# Tuning a minibinder against a bacterial dienelactone hydrolase domain-containing protein

A lone tryptophan sits on a helix in the binding site considered here, its broad indole ring close to valine, isoleucine and leucine side chains from the neighboring strands. The site belongs to a bacterial dienelactone hydrolase domain-containing protein, and the binder is a 66-residue miniprotein. All structures and binding effects described here are computed by a model, not measured.

Target sequence: MRQIQNLLINGLHGRPVITDVYYHQTGKPKPVVVFSHGFKGFKDWGAWHLVAQQFAGAGFVFALFNFSYNGTTLEKPDEFADLEAFGNNNYSIELDDLGVVIDHLLNSNGIVPESEIDTRKLFLCGHSRGGGLTILKAREDRRVTGIATWAGVCSYHRHISQGNAVEEWRKKGVVYIQNARTQQQMPLYFQLYENTMQNMNRLHIEEAAKSLQCPLLIVHGTADPVVLYEEAEMLHQWQPDSQLLPIPDANHVFGMRHPWTGNELPPHAQTMTNATIDFFKNLP

Starting binder: SIDKILERLEKYLPPKKLEEVKKLGKENDDIEDFFKAVYEYFGDSGVSIEKYNDDGDIDYTIRFFV

Backbone model:
């Protein structure tokens, strides 16, 4: 199995998109899967490397990356060492980052040899916030031929619009969240709200789901307290041709945690991975 | 107080998420222990607990981001 680690791809916003690629060198064109991590996530979180290995073993070129403003650095790609970047992130930057990763992988001069890539079979998957990006990218990029969401959100604006809290956020310019694992106080600057509202047409997950022109698999845990299962039902209602796969009693991370010790996925993450591999393999 | 925090959350949170936060409030009498429980239970989301002045009284708000 070939594994490219910490490839720098130039981003559109002055920071690199640090990318890993997993595949078996076969000399035969293979479908491409690009994975988008969620909020407070990074490519080296939990057991994503085991998910990547299973996709590669199933005959995919699998890429996952750190969003350019996710707060990680080249030197520390699994730590929030740059909290100013974290605070200056927004959904437009992340959607652009996904686009530059796709462009790199499908380029004949990209890091994966052209002989290993079937450019007619580009799939996206995303976890949580990253699930929304897969839907939005599939609407704006006709190269995308199938997508899956893993505990995906059904909107961005509803999650950041919380009554009178917006006016306090505007006034102070920042809110702080705590990373429970590291005890870091992580900033969210008000630009996140401003960018979301100013770019609603591009960032409208409901309209993207309704107009989607490729197959969609929706995988969601029924016991998810972070993104309620009802958001998966909304996505399915907006795109009735989608396949909805509830995982009974699964949480937001499908039983994974960071760091992950061991060489096996937990049962719910294994179900998620198997279903997504089967879904993509069965597309024309 | 925890009750006042829960009253504010009722305006924002879906009922299912609000019920989970209420359970944590019942299990923790001390406000700092309540905040720790919220951070641990919802740790996969962005949890913001902010202190503010409400007409001379100290109060708190909890925000959830994804």
């Amino acid at each position: 199995m070939r594994q490219i680690q910490n490839l720098l791809i130039n981003g559109l916003h002055g920071r690199p998109v640090i990318t890993d690629v997993y595949y078996h060198q076969t000399g035969k064109p293979k479908p491409v899967v690009v994975f988008s991590h969620g909020f407070k996530g990074f490519k080296d979180w939990g057991a994503w490397h085991l998910v990547a290995q299973q996709f590669a073993g199933a005959g995919f070129v699998f890429a996952l990356f750190n969003f350019s403003y996710n707060g990680t650095t080249l030197e520390k790609p699994d730590e929030f060492a740059d909290l100013e970047a974290f605070g200056n992130n927004n959904y437009s930057i992340e959607l652009d980052d996904l686009g530059v990763v796709i462009d790199h992988l499908l380029n004949s001069n990209g890091i994966v040899p052209e002989s290993e890539i079937d450019t007619r079979k580009l799939f996206l998957c995303g976890h949580s916030r990253g699930g929304g990006l897969t839907i939005l990218k599939a609407r704006e990029d006709r190269r995308v031929t199938g997508i899956a969401t893993w505990a995906g959100v059904c909107s961005y604006h509803r999650h950041i619009s919380q009554g009178n809290a917006v006016e306090e956020w505007r006034k102070k310019g920042v809110v702080y969240i705590q990373n429970a694992r590291t005890q870091q106080q992580m900033p969210l600057y008000f630009q996140l709200y401003e960018n979301t509202m100013q770019n609603m047409n591009r960032l409208h997950i409901e309209e993207a789901a309704k107009s989607l022109q490729c197959p969609l698999l929706i995988v969601h845990g029924t016991a998810d307290p972070v993104v309620l299962y009802e958001e998966a039902e909304m996505l399915h209602q907006w795109q009735p041709d989608s396949q909805l796969l509830p995982i009974p009693d699964a949480n937001h991370v499908f039983g994974m945690r960071h760091p992950w010790t061991g060489n096996e996925l937990p049962p719910h993450a294994q179900t998620m991975t198997n279903a997504t591999i089967d879904f993509f393999k069965n597309l024309p | 107080s925890i009750d006042k925090i829960l009253e504010r959350l009722e305006k924002y949170l879906p009922p299912k998420k609000l019920e989970e936060v209420k359970k944590l409030g019942k299990e923790n009498d001390d406000i700092e222990d309540f905040f720790k429980a919220v951070y641990e239970y919802f740790g996969d989301s962005g949890v913001s607990i902010e202190k503010y002045n409400d007409d001379g009284d100290i109060d708190y708000t909890i925000r959830f981001f994804v």

The binder's Phe65 lies against that tryptophan, the target's Trp169. Binder Val47 pairs backbone to backbone with target Gln178, while the binder's third helix and the following loop meet target Pro225, Val226 and Lys40. Each candidate carries one substitution and is compared with the parent sequence, the best design up to that point.

## Lysine 16 to tyrosine

Changing lysine 16 to tyrosine is predicted to diminish binding. In the binder's second helix, Lys16 only grazes target Leu228 and Glu230, yet with tyrosine the model cannot place the binder reliably. A positive charge near the glutamate may be useful even without close contact.

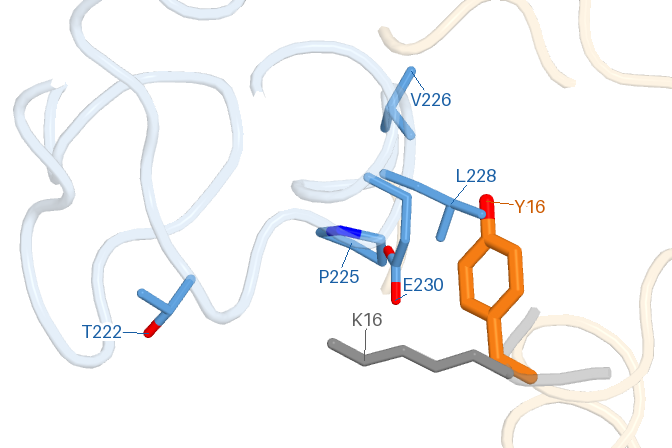
Binder lysine 16 to tyrosine near target Leu228 and Glu230, with the old side chain gray, the new one orange and target residues blue. Only one of the repeated predictions is pictured each time, with dashes for its possible hydrogen bonds; only those that persist from model to model count as bonds in the text.

## Phenylalanine 42 to tryptophan

Substituting phenylalanine 42 to tryptophan leaves predicted binding about the same. Phe42, in the third helix, rests against target Pro225, whereas tryptophan hydrogen-bonds to that proline's backbone. The binder gains contacts with target Glu168, Trp169 and Lys172, but its Ser45 loses a backbone hydrogen bond to target Lys40. These changes may offset one another, and the parent sequence stays.

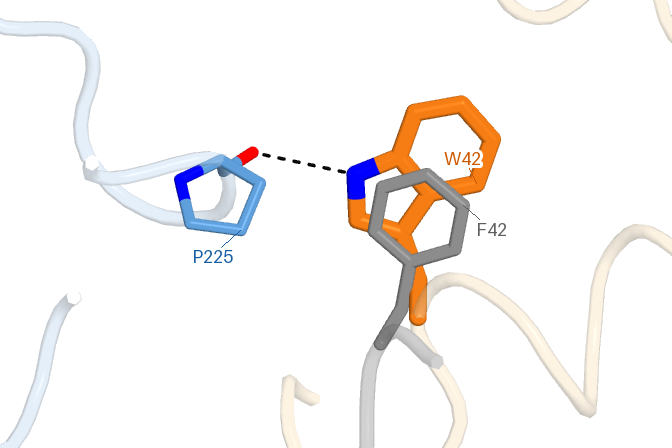
Binder phenylalanine 42 to tryptophan beside target Pro225.

## Lysine 17 to methionine

With lysine 17 to methionine, the candidate is less likely to bind, by the model. Lys17 reaches from the second helix to hydrogen-bond with the backbone of target Val226. Methionine has similar reach but no amino group to donate that bond, which may explain why no dependable binding arrangement emerges.

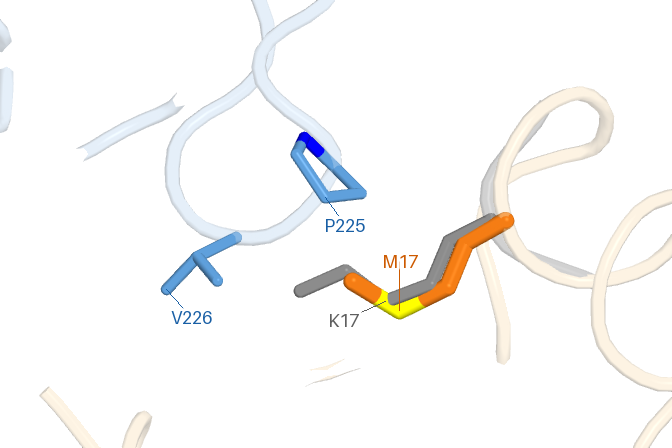
Binder lysine 17 to methionine near target Pro225 and Val226.

## Serine 45 to alanine

Changing serine 45 to alanine is predicted to boost binding. Both residues, in the loop after the third helix, touch target Val226 and form a backbone hydrogen bond to target Lys40, so the contacts do not explain the gain. Possibly a methyl group suits the nonpolar valine better than a hydroxyl does. This candidate becomes the parent sequence.

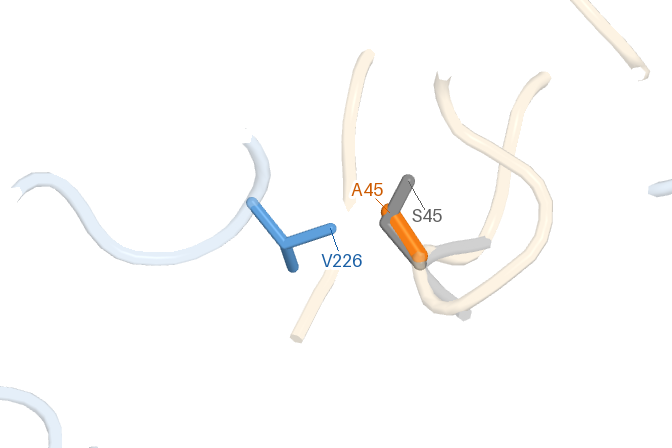
Binder serine 45 to alanine beside target Val226.

## Lysine 17 to leucine

The substitution of lysine 17 to leucine diminishes predicted binding. The hydrogen bond to the backbone of target Val226 disappears, and leucine only brushes target Pro225 and Leu228. Together with the methionine result, this suggests that the position needs its polar tip, despite the hydrophobic neighbors.

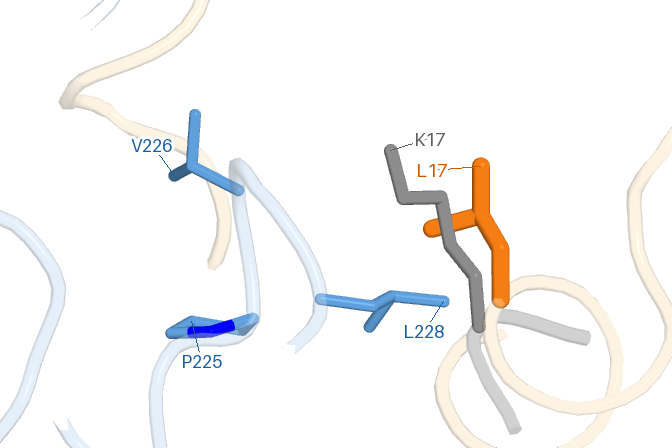
Binder lysine 17 to leucine near target Pro225, Val226 and Leu228.

## Glutamate 20 to methionine

By the model, glutamate 20 to methionine makes the candidate more likely to bind. Glu20, further along the second helix, has no persistent contact with the target. Methionine settles against target Pro225 and Leu228, and its flexible, nonpolar chain probably covers this patch at less cost than a carboxylate, which prefers water. Met20 joins Ala45 in the parent sequence.

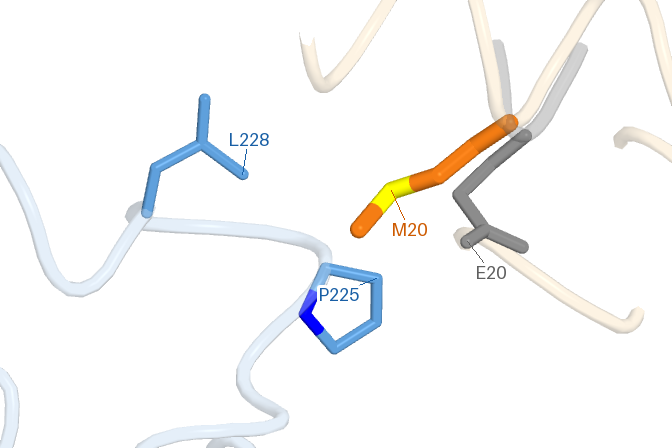
Binder glutamate 20 to methionine beside target Pro225 and Leu228.

## Tyrosine 12 to glutamate

Tyrosine 12 to glutamate is predicted to boost binding. Tyr12, in the first helix, leans against target Gln162 and Gly163. Glutamate keeps the glycine contact and hydrogen-bonds to the glutamine, whose amide is a natural partner for a carboxylate. Binder Leu13 now touches Gln162 too, and binder Ile62 forms a backbone hydrogen bond to it, so the benefit may come from seating this target loop more snugly. The parent sequence now carries Glu12, Met20 and Ala45.

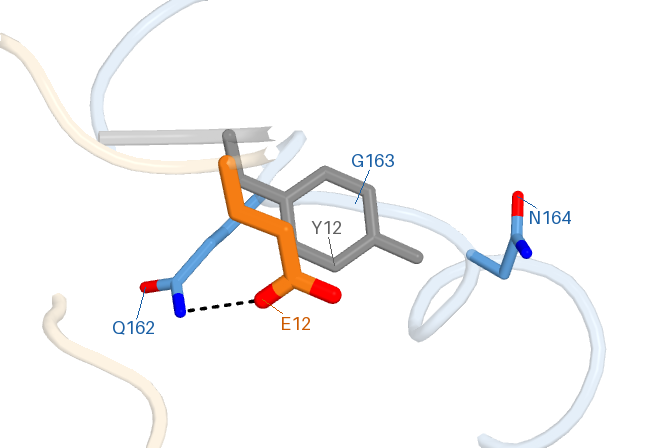
Binder glutamate replacing tyrosine 12 near target Gln162, Gly163 and Asn164.

## Glutamate 50 to valine

Changing glutamate 50 to valine is predicted to diminish binding sharply. In the parent sequence, this first-strand residue only skims target Lys172, Val175 and Tyr176, but with valine the model finds no trustworthy complex. Such light contacts hardly explain the loss, though attraction between the glutamate and the lysine could contribute.

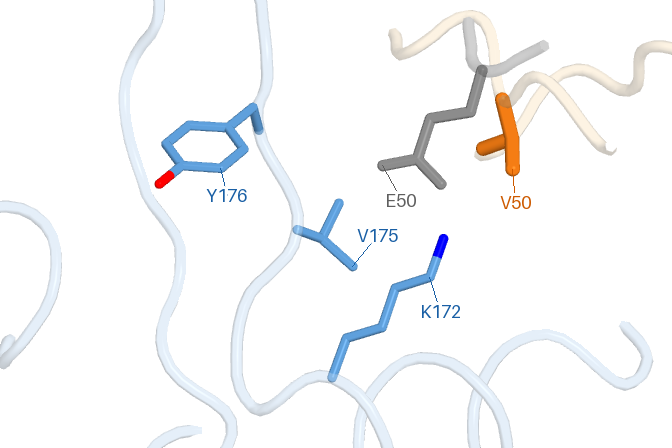
Binder glutamate 50 to valine near target Lys172, Val175 and Tyr176, with the candidate laid onto the earlier design's pose.

## Serine 48 to alanine

With serine 48 to alanine, the candidate is far less likely to bind, by the model. Ser48, in the first strand, hydrogen-bonds to the backbone of target Tyr176, while alanine makes only faint contact there. Binder Glu50 gains contact with target Val175 and binder Phe65 with target Phe39, but binder Leu13 leaves target Gln162. The hydroxyl probably helps fasten the binder's strand to the target's.

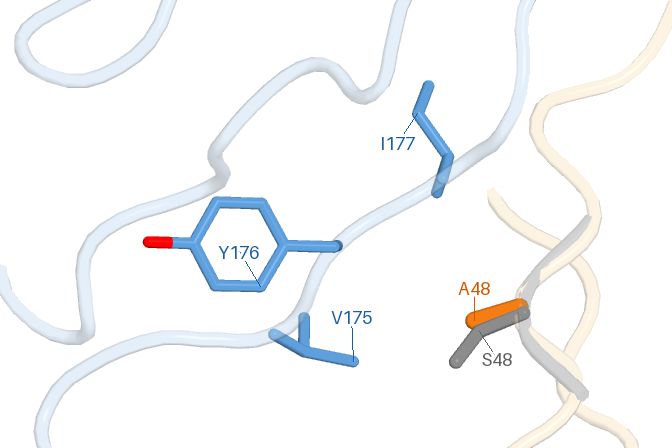
Binder serine 48 to alanine beside target Val175, Tyr176 and Ile177.

## Glycine 43 to lysine

Glycine 43 to lysine diminishes predicted binding. The backbone hydrogen bond from this loop position to target Lys40 survives, so the contacts offer no explanation. The turn may need glycine's flexibility, or the added positive charge may sit poorly near the target's lysine.

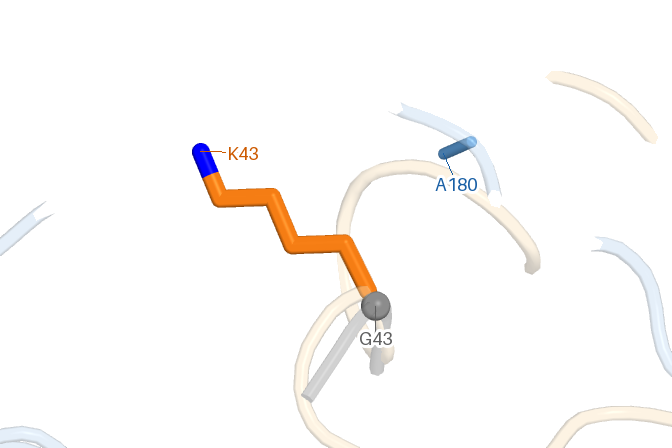
Binder glycine 43 to lysine near target Ala180.

## Phenylalanine 42 to serine

The model rates phenylalanine 42 to serine as far less likely to bind. The parent sequence holds an aromatic ring against target Pro225, and with serine the binder's placement becomes uncertain. Proline stacks well against aromatic faces, which tryptophan can supply and serine cannot.

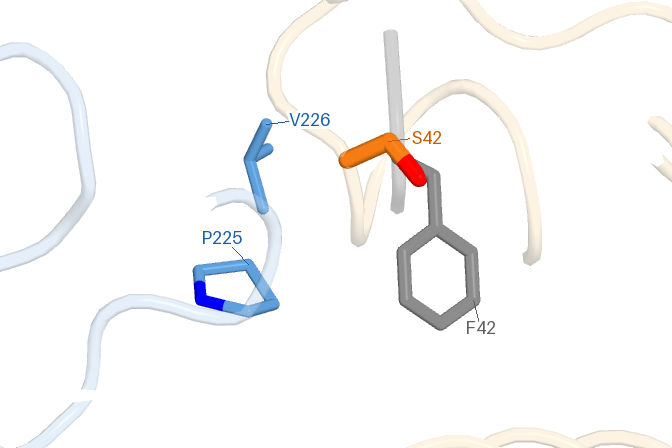
Binder phenylalanine 42 to serine near target Pro225 and Val226.

## Tyrosine 39 to arginine

Substituting tyrosine 39 to arginine is predicted to diminish binding. Tyr39, in the third helix, lies against target Gln178, which arginine scarcely reaches. Binder Glu12, Leu13 and Ile62 also lose their hydrogen bonds or packing with target Gln162. The rigid ring may therefore help position distant parts of the binder.

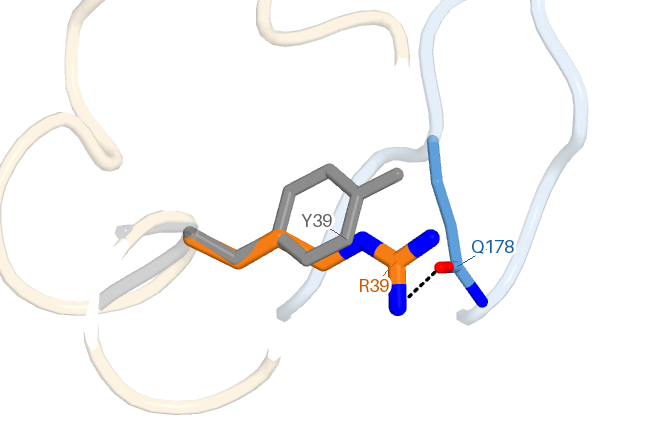
Binder tyrosine 39 to arginine beside target Gln178.

## Valine 66 to tyrosine

Valine 66 to tyrosine greatly diminishes predicted binding. The C-terminal valine nestles among target Val153, His159 and Val227, with a backbone hydrogen bond to target Tyr91. Tyrosine keeps these contacts and adds hydrogen bonds to target Arg129 and Val226, while binder Arg63 and Phe65 also gain contacts. However, binder Glu12 and Phe64 lose their hydrogen bonds to target Gln162, and binder Met20 parts from target Pro225. The larger ring seems to fit only at the expense of the surrounding interface.

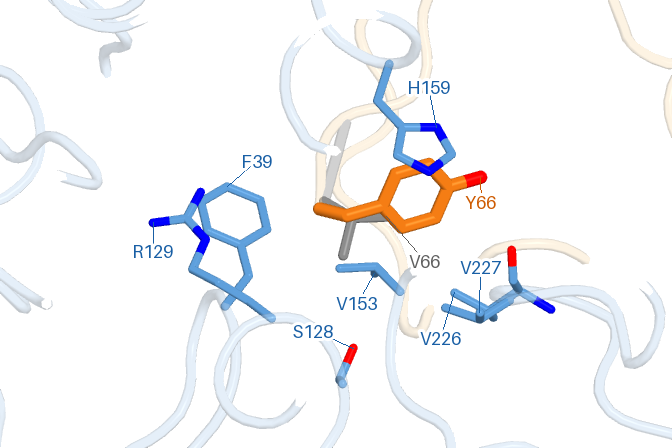
Binder valine 66 to tyrosine among target residues including Arg129, Val153, His159, Val226 and Val227.

## Phenylalanine 42 to methionine

Changing phenylalanine 42 to methionine is predicted to diminish binding severely. Methionine still touches target Pro225, but binder Phe65 trades target Ile160 for Phe39, and binder Leu13 loses target Gln162. With tryptophan tolerated and both serine and methionine costly, the position appears to need an aromatic ring rather than hydrophobicity alone.

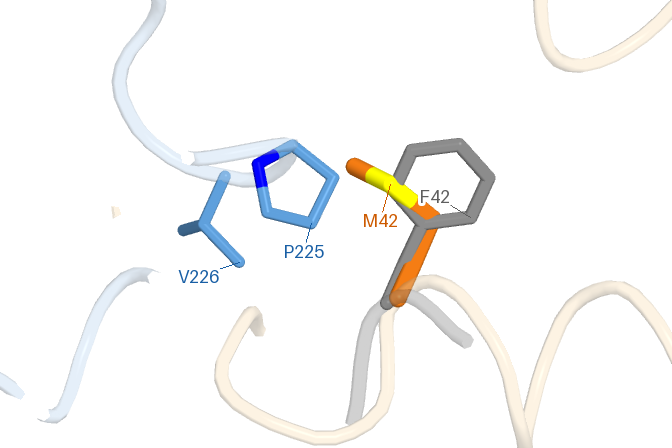
Binder phenylalanine 42 to methionine near target Pro225 and Val226.

## Leucine 13 to arginine

By the model, leucine 13 to arginine leaves the candidate much less likely to bind. Leu13, in the loop after the first helix, rests against target Gln162, and arginine yields no reliably placed complex. The leucine may also brace the binder's own fold, a role that would suit a charged side chain poorly.

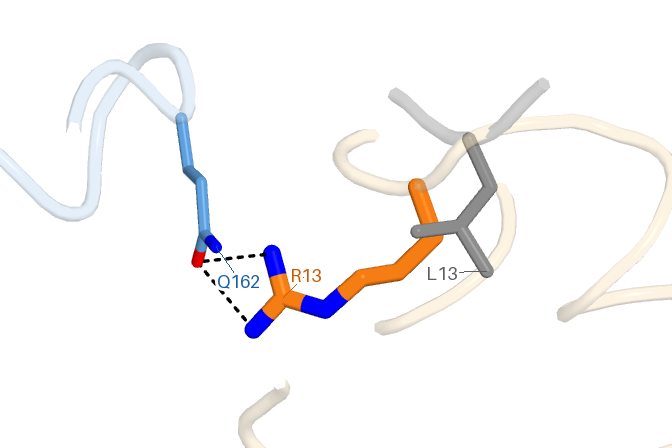
Binder leucine 13 to arginine beside target Gln162.

## Serine 48 to phenylalanine

Serine 48 to phenylalanine is predicted to diminish binding steeply. The hydrogen bond to the backbone of target Tyr176 gives way to ring contacts with target Phe39, Lys40 and Ile177, and the binder shifts. Despite new contacts elsewhere, binder Glu12 loses its hydrogen bond to target Gln162, and binder Met20 and Tyr39 leave target Pro225 and Gln178, respectively. Both replacements for Ser48 lack its hydroxyl, and this one probably adds crowding.

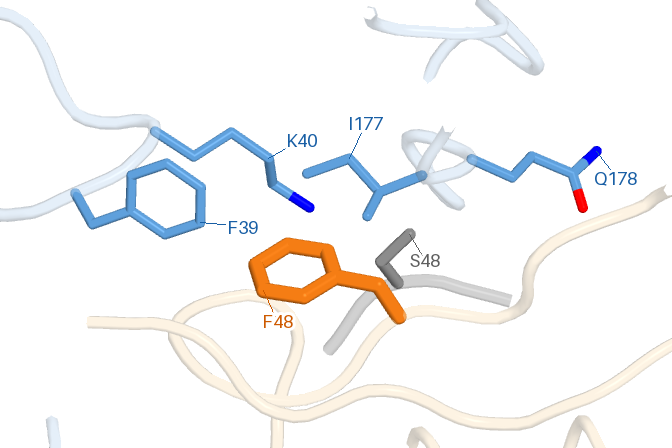
Binder serine 48 to phenylalanine near target Phe39, Lys40, Ile177 and Gln178, with the old binder laid onto the new pose.

## Leucine 13 to glutamine

With leucine 13 to glutamine, the model finds the candidate far less likely to bind. Leucine's contact with target Gln162 is replaced by an uncertain binding arrangement. Since neutral glutamine fares poorly as well as arginine, losing the branched hydrophobic side chain is a likelier cause than adding charge.

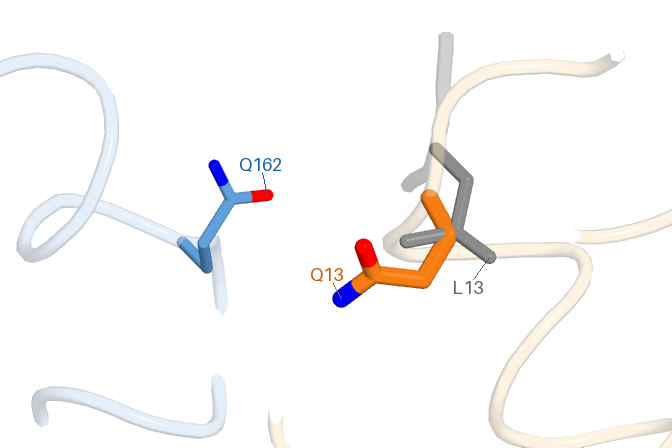
Binder leucine 13 to glutamine beside target Gln162.

## The resulting design

The best design combines serine 45 to alanine, glutamate 20 to methionine and tyrosine 12 to glutamate. It is far more likely to bind than the starting binder, by the model, and its interface is predicted with confidence.

Final binder: SIDKILERLEKELPPKKLEMVKKLGKENDDIEDFFKAVYEYFGDAGVSIEKYNDDGDIDYTIRFFV

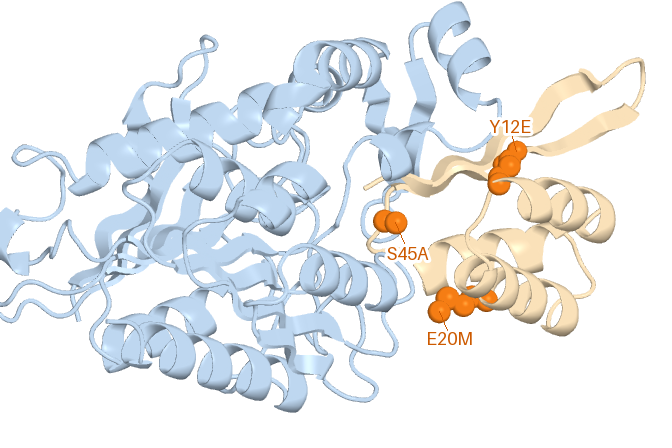
The final complex, with the target pale blue, the binder pale orange and the side chains that differ from the start shown as orange spheres.

## What this target wants from a binder

Along the target's loop from Pro225 to Leu228, the predictions favor a mostly nonpolar cover: an aromatic ring at binder position 42, methionine at 20 and alanine at 45. Two binder lysines complement it. Lys17 hydrogen-bonds to the backbone of target Val226, and Lys16 forms a salt bridge with target Glu230 in the final model.

Around target Gln162, they favor a hydrogen-bond acceptor such as glutamate at binder position 12 and a hydrophobic leucine at 13, supported by backbone bonds from binder Ile62 and Phe64. Along the target strand from Val175 to Gln178, they favor the binder's small hydroxyl at 48, tyrosine at 39 and glutamate at 50. Binder Gly43 is best kept, as is a compact valine at the C terminus. The binder's Val47 backbone pairing and its Phe65 against target Trp169 persist, although neither position is varied.

The predictions argue against removing side chains that hydrogen-bond to the target's backbone, putting nonaromatic residues at binder position 42 or polar ones at 13, and adding bulk at 48 or 66. Extra local contacts bring no predicted benefit in the candidates where the grip on target Gln162 and Pro225 loosens.